Q: The target is an HTH cro/C1-type domain-containing protein from Rhodoblastus, possibly just one domain of it: MHALNSIDVQVGTCLRKMRFQRGWFVHTLAKAIGVTSARLLEFESGETRIEPRIMSEMCRALGVPPSAFFAWIPNGSMNATPARHKLDAA

The starting design is a 92-residue minibinder: PEEEKILSFIKKGDRKYLKKALGILKKFQKRLSKEIKKEPNKKIAKKKRATLIKIKAGFEYLEYYFDDEEDDEDEEKLIKLLLQEMVEILFQ

A model of the two together, with the target as the first chain:
């Protein structure tokens, strides 16, 4: 449990970015998915693997598919107000 | 052929069938990775490679759940959703 897995770190980074994009506090999302704020912070840092039940709750609360946690595109962390984005977000 | 077979296994939904679907997807992803090396357009190749790396990371994430041998409804639901998305991405 002490060594960080690069996949879990990447998933946690995506989670944190998606929460920030919605303007939600840690407490707000933690309550929505049924975990403590401390546990949500562990998920966001990648210290703890998000279990499948919690991942499903996160997808529901955030309105995203599971693949959103694997989207390492630069635009995924912050959206500019685009006039037109053909494939920039892809 | 491969797409229909993978989707058939995903629909069956049992852990064993989901693992079979993952196996076929992994072989297909490796084949696409080799084909991208032949792509002359560097921008297209870079974009396709980035997509395949994301898919491979998804495979590694899912394999964790197959190792514990637990029948877990939440695990199967997550695996099905992610596999379906991988099919859509790889077979577009």
């Amino acid at each position: 449990m002490h060594a960080l897995n690069s996949i879990d770190v990447q998933v946690g980074t995506c989670l944190r970015k998606m929460r920030f994009q919605r303007g939600w506090f840690v407490h707000t999302l933690a309550k929505a998915i049924g975990v403590t704020s401390a546990r949500l912070l562990e998920f966001e840092s990648g210290e703890t693997r998000i279990e499948p039940r919690i991942m499903s709750e996160m997808c529901r609360a955030l309105g995203v598919p599971p693949s959103a946690f694997f989207a390492w595109i630069p635009n995924g962390s912050m959206n500019a107000t685009p006039a037109r984005h053909k494939l920039d977000a892809a | 052929p491969e797409e229909e077979k993978i989707l058939s296994f995903i629909k069956k939904g049992d852990r064993k069938y989901l693992k079979k679907a993952l196996g076929i997807l992994k072989k297909f992803q490796k084949r696409l990775s080799k084909e991208i090396k032949k792509e002359p357009n560097k921008k297209i190749a870079k974009k396709k490679r980035a997509t395949l790396i994301k898919i491979k990371a998804g495979f590694e994430y899912l394999e964790y759940y197959f190792d514990d041998e637990e029948d877990d409804e939440d695990e199967e639901k997550l695996i099905k959703l992610l596999l379906q998305e991988m099919v859509e991405i790889l077979f577009q």

Where do they meet?

A: Binder helices 3 and 4 cover a site that includes target I7, R49, P52, M55, P66, S67, F70 and W72, mixing nonpolar side chains with polar groups. Every structure and change in binding here is computed, not measured.

Q: The first design has E60->Q and E85->Q. Binder E60 grazes target I7, while E85 hydrogen-bonds to the side chain and backbone of target S67. Do these mutations bring stronger binding?

A: No, predicted binding weakens, and no reliable pose emerges. Glutamine keeps glutamate's size but drops its charge, which may weaken the bonds to S67. The start remains the working design.

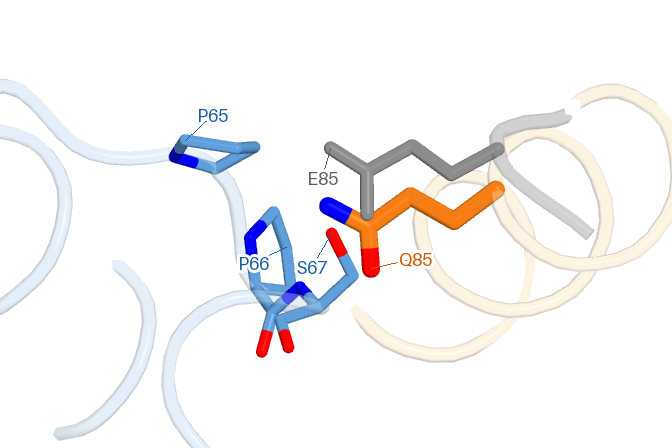
E85->Q overlaid on the earlier pose near target P65, P66 and S67, with the old side chain gray, the new one orange and target residues blue. Dashes in these pictures mark polar contacts in a single prediction; only those that persist from model to model count as bonds in the text.

Q: Binder K54 rests on target A71 and W72, and Y61 on target I7, V11, R49 and F70. Are K54->T and Y61->Q likely to make the binder stickier?

A: No, it is predicted to be less sticky, with uncertain placement. Losing the broad aromatic contact is a plausible cause, though the mutations aren't separated.

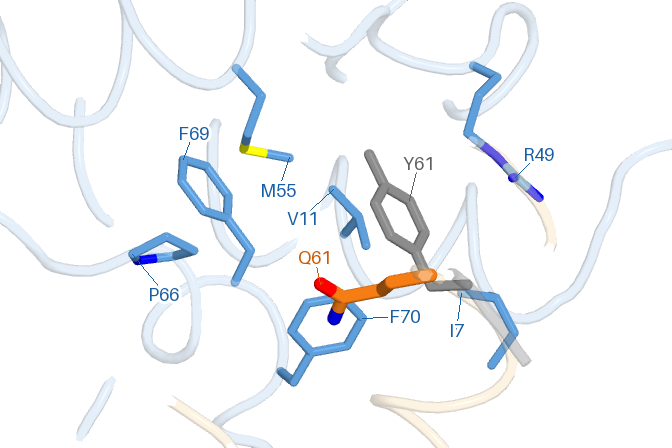
Y61->Q overlaid on the earlier pose among target I7, V11, R49 and F70.

Q: True or false: E60->L, beside target I7, and E85->N, at the hydrogen bonds to target S67, would cost some binding.

A: True, the prediction shows a loss and no dependable pose. Asparagine is neutral and shorter, so it may not reach S67.

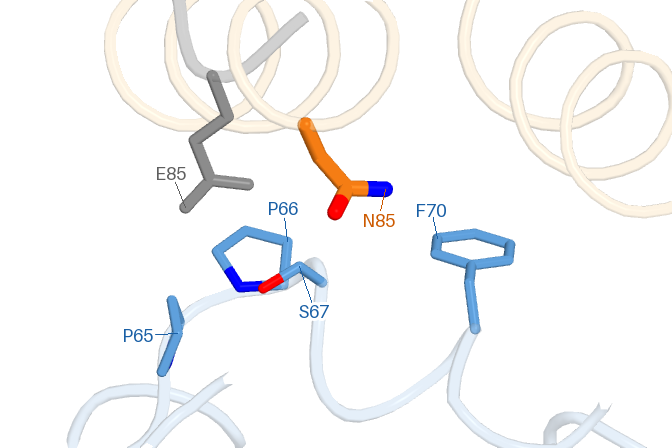
E85->N near target P65, P66, S67 and F70.

Q: Binder D74 touches target P52 and R53, and E75 also touches P52. Is binding stronger or weaker with D74->Q and E75->M?

A: Neither; it is computed as about equal, so the working design stays. The pose shifts, with Q74 on R53 and M75 on P52. Binder K54 trades target W72 for S67 and F70, binder A50 reaches target N75, and binder L82 leaves F70. Neither acid appears essential.

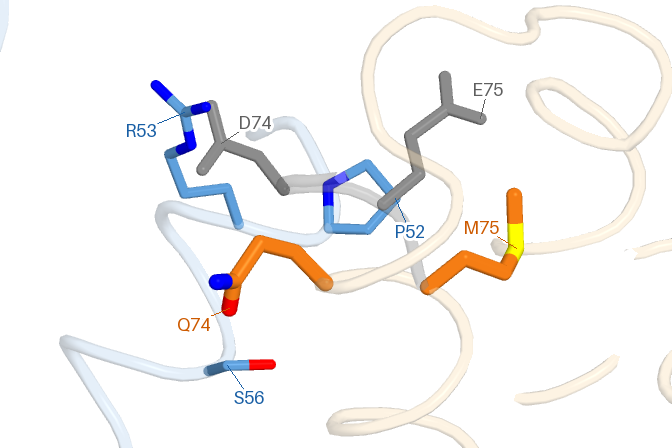
D74->Q and E75->M near target P52, R53 and S56, with the old binder overlaid on the new pose.

Q: Binder Y65 hydrogen-bonds to the backbone of target I50 and, like D74, lies against target P52. Do Y65->N and D74->W strengthen binding?

A: No, modelled binding weakens, and the new contacts are unclear. Asparagine may be too short to replace tyrosine, or tryptophan too bulky beside P52.

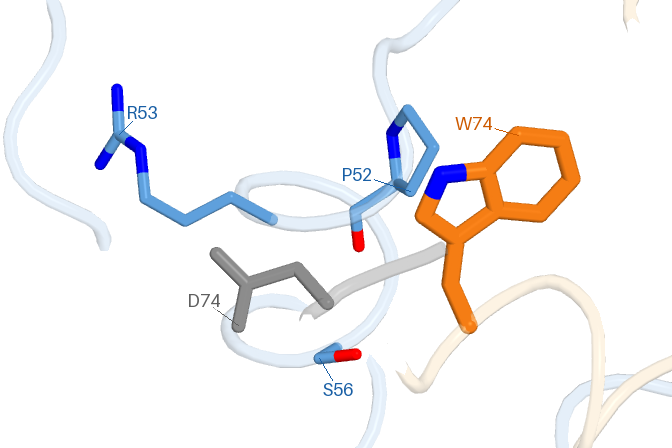
D74->W overlaid on the earlier pose beside target P52, R53 and S56.

Q: Binder L78 nestles against target P52, M55 and P66, sharing P52 with Y65. Are Y65->H and L78->E likely to make it stickier?

A: No, it is expected to be less sticky, without a settled pose. A charge against prolines and methionine is probably costly, and histidine may contribute.

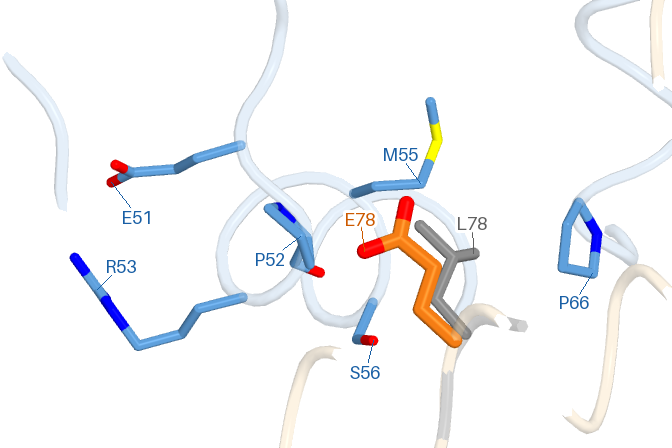
L78->E overlaid on the earlier pose near target P52, M55 and P66.

Q: Y65->F and E85->H replace the side chains bonded to target I50 and S67, respectively. True or false: binding would suffer.

A: True, predicted binding falls, and the arrangement is uncertain. Phenylalanine lacks tyrosine's hydroxyl and histidine mimics a carboxylate poorly, so either could disrupt hydrogen bonding.

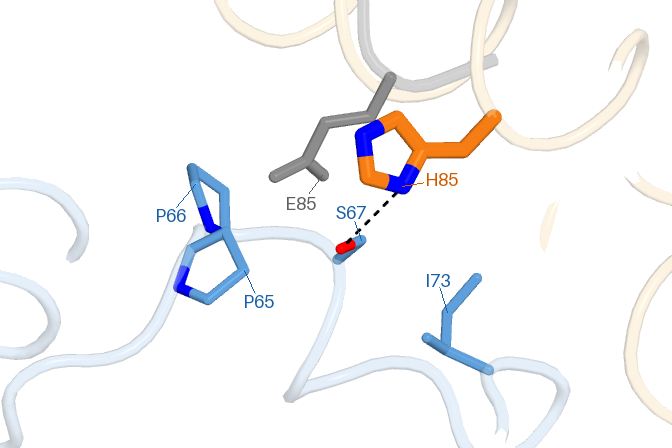
E85->H near target P65, P66 and S67.

Q: Binder L82 meets target P66, S67 and F70, while D74 meets target P52 and R53. With D74->N and L82->V, stronger or weaker?

A: Weaker in the prediction, with no trustworthy pose. Since an earlier design tolerates losing D74's charge, valine's shorter reach is the likelier cause.

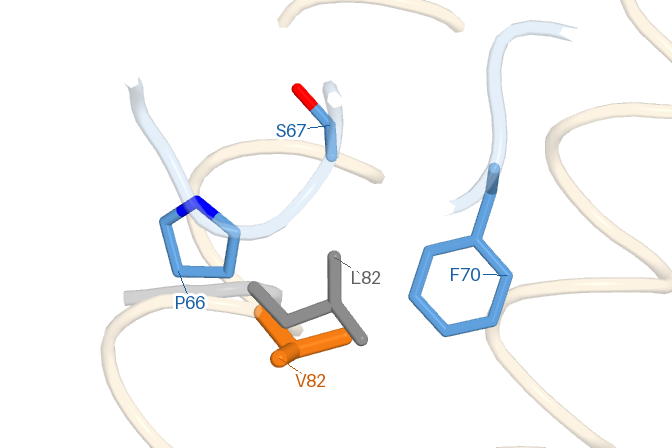
L82->V overlaid on the earlier pose against target P66, S67 and F70.

Q: Binder I53 makes no consistent contact, and K54 lies on target A71 and W72. Do I53->F and K54->T give stronger binding than the working design?

A: Yes, predicted binding is far stronger, and this becomes the working design. F53 reaches target Q10, A71 and W72, while T54 touches target F70 and hydrogen-bonds to its backbone. Binder A50, A57 and E60 settle against target W72, F70 and I7, respectively, although binder Y61 leaves I7 and D74 leaves target P52.

The ring seems to take over lysine's patch while threonine adds a short polar link. K54->T also appears in the weaker design with Y61->Q, so its companion mutation matters.

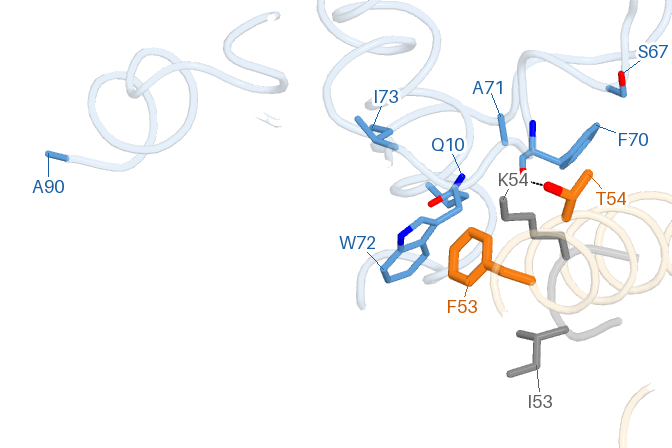
I53->F and K54->T among target Q10, F70, A71 and W72.

Q: Binder A50 now touches target W72, and G58 just brushes target F70. Are A50->I and G58->I likely to add stickiness?

A: Yes, it is predicted to be stickier, and both carry forward. Binder I50 sits on W72 and I58 on F70, while binder L82 loses target S67. The larger nonpolar side chains probably fill space beside the rings, and replacing glycine may steady the helix.

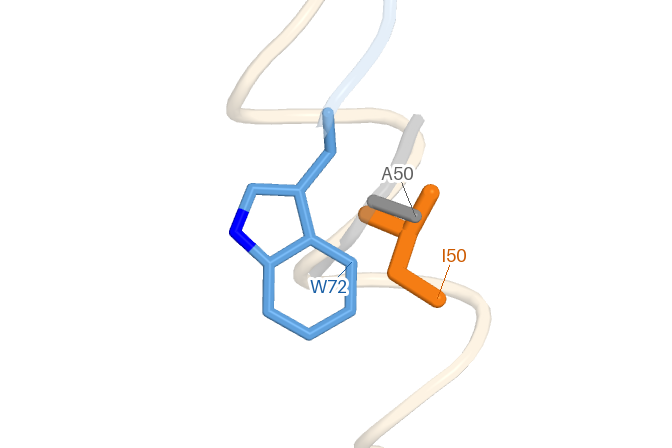
A50->I beside target W72.

Q: Binder I50 leans on target W72, and L78 on target P52, M55 and P66. True or false: I50->M with L78->Q would cost binding.

A: True, the computed loss is large, and no clear pose remains. As with glutamate, a polar group at 78 probably suits that nonpolar patch badly, though methionine may share the blame.

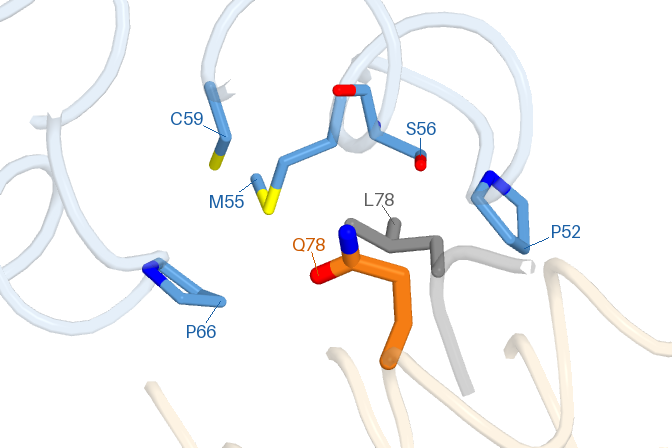
L78->Q near target P52, M55 and P66.

Q: Binder Y61 now contacts target R49, M55 and F70 and hydrogen-bonds to target I50's backbone, while Y65 covers target P52. Stronger or weaker with Y61->Q and Y65->E?

A: Far weaker, as modelled, and the binder can't be placed reliably. Flexible polar chains presumably cannot reproduce the packing of those rings.

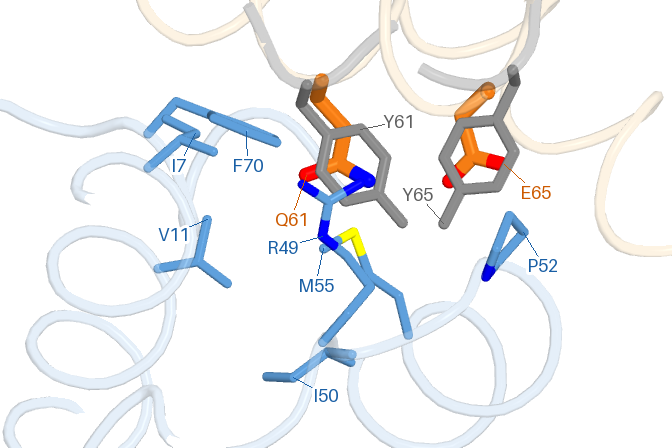
Y61->Q and Y65->E overlaid on the earlier pose near target R49, I50, P52 and F70.

Q: Binder F53 touches target Q10, A71 and W72, and T54 bonds to target F70's backbone. Do F53->W and T54->V bring stronger binding?

A: No, predicted binding weakens greatly. W53 keeps Q10 and W72 but loses A71, and V54 touches F70 without the hydrogen bond. Valine has threonine's shape but no hydroxyl, which may explain the loss, as may a poorer fit of the larger ring.

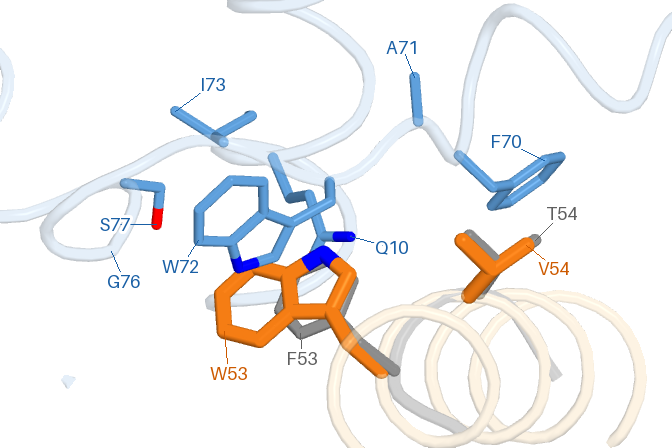
F53->W and T54->V near target Q10, F70, A71 and W72.

Q: Binder A57 sits against target F70, which Y61 contacts along with target R49, I50 and M55. Are A57->M and Y61->H likely to make it stickier?

A: No, it is expected to be much less sticky, with its pose unresolved. Methionine may crowd F70, and histidine may not span tyrosine's contacts.

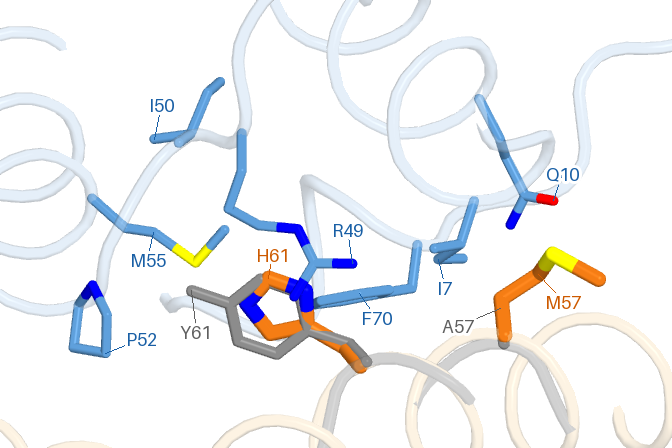
A57->M and Y61->H overlaid on the earlier pose near target R49, I50, M55 and F70.

Q: Binder F28, in helix 2, has no lasting target contact, and Y64 lies against target R49. True or false: F28->R with Y64->D would cost binding.

A: False; it gains predicted binding and becomes the working design. D64 forms a salt bridge with R49, and binder Y65 gains a hydrogen bond to the same arginine. Charge pairing is the likely reason, but R28, though still without steady contact, could help indirectly.

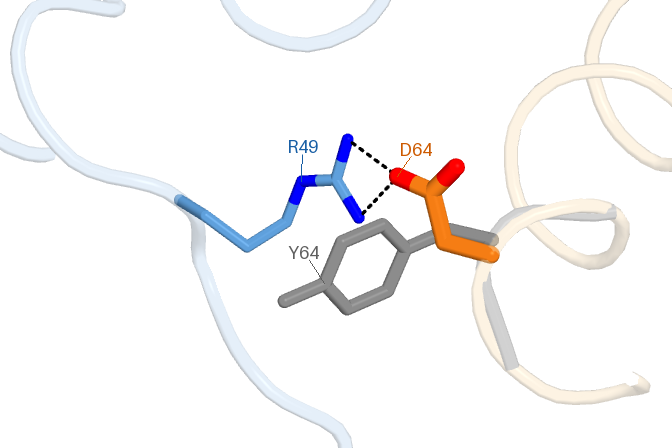
Y64->D beside target R49.

Q: Binder L78 contacts target P52, M55 and P66, and L81 also touches P66. With L78->W and L81->A, stronger or weaker?

A: Far weaker in the prediction, with no convincing pose. Tryptophan may overfill leucine's space, while alanine may leave P66 partly uncovered.

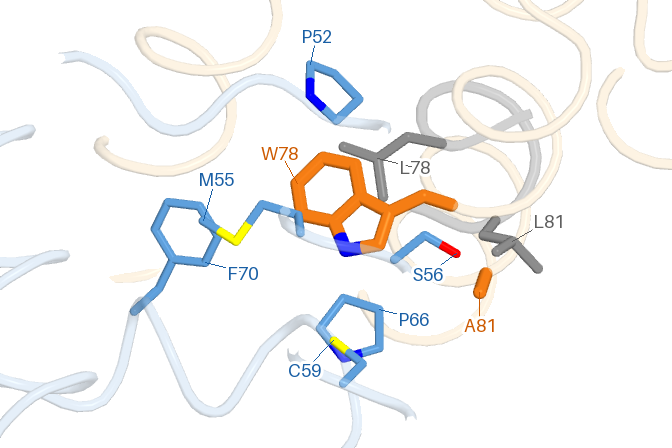
L78->W and L81->A near target P52, M55, P66 and F70.

Q: Which design is best overall?

A: The one carrying F28->R, A50->I, I53->F, K54->T, G58->I and Y64->D, predicted to bind far better than the start through a confidently modelled interface: PEEEKILSFIKKGDRKYLKKALGILKKRQKRLSKEIKKEPNKKIAKKKRITLFTIKAIFEYLEDYFDDEEDDEDEEKLIKLLLQEMVEILFQ

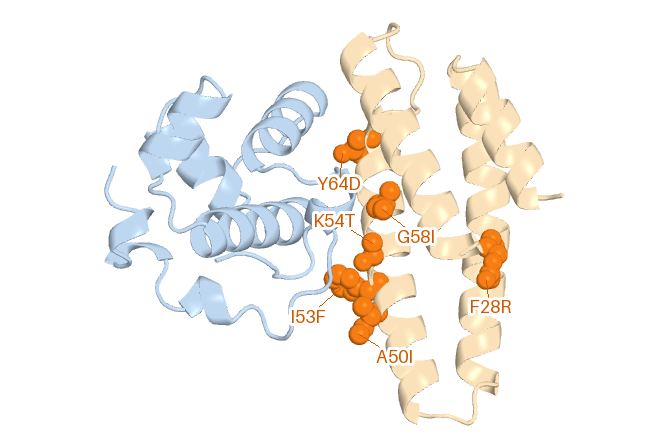
The final complex, with the target pale blue, the binder pale orange and side chains that differ from the start as orange spheres.

Q: What does this target want from a binder?

A: The predictions favor nonpolar cover for target F70 and W72, supplied by helix 3 with isoleucines at 50 and 58, phenylalanine at 53 and a small alanine at 57. They also favor well-placed polar groups: binder T54 and Y61 bonding to target backbone, D64 and Y65 engaging target R49, and E85 bonding to target S67. On helix 4, leucines at 78, 81 and 82 suit the patch around target P66, while 74 and 75 tolerate some change.

Mutations come in pairs here, so individual roles remain inferences. Still, the predictions argue against replacing the tyrosines at 61 and 65, putting polar or oversized residues at 78, shortening those leucines, enlarging F53 or A57, and giving up the hydroxyl at 54 or the carboxylate at 85.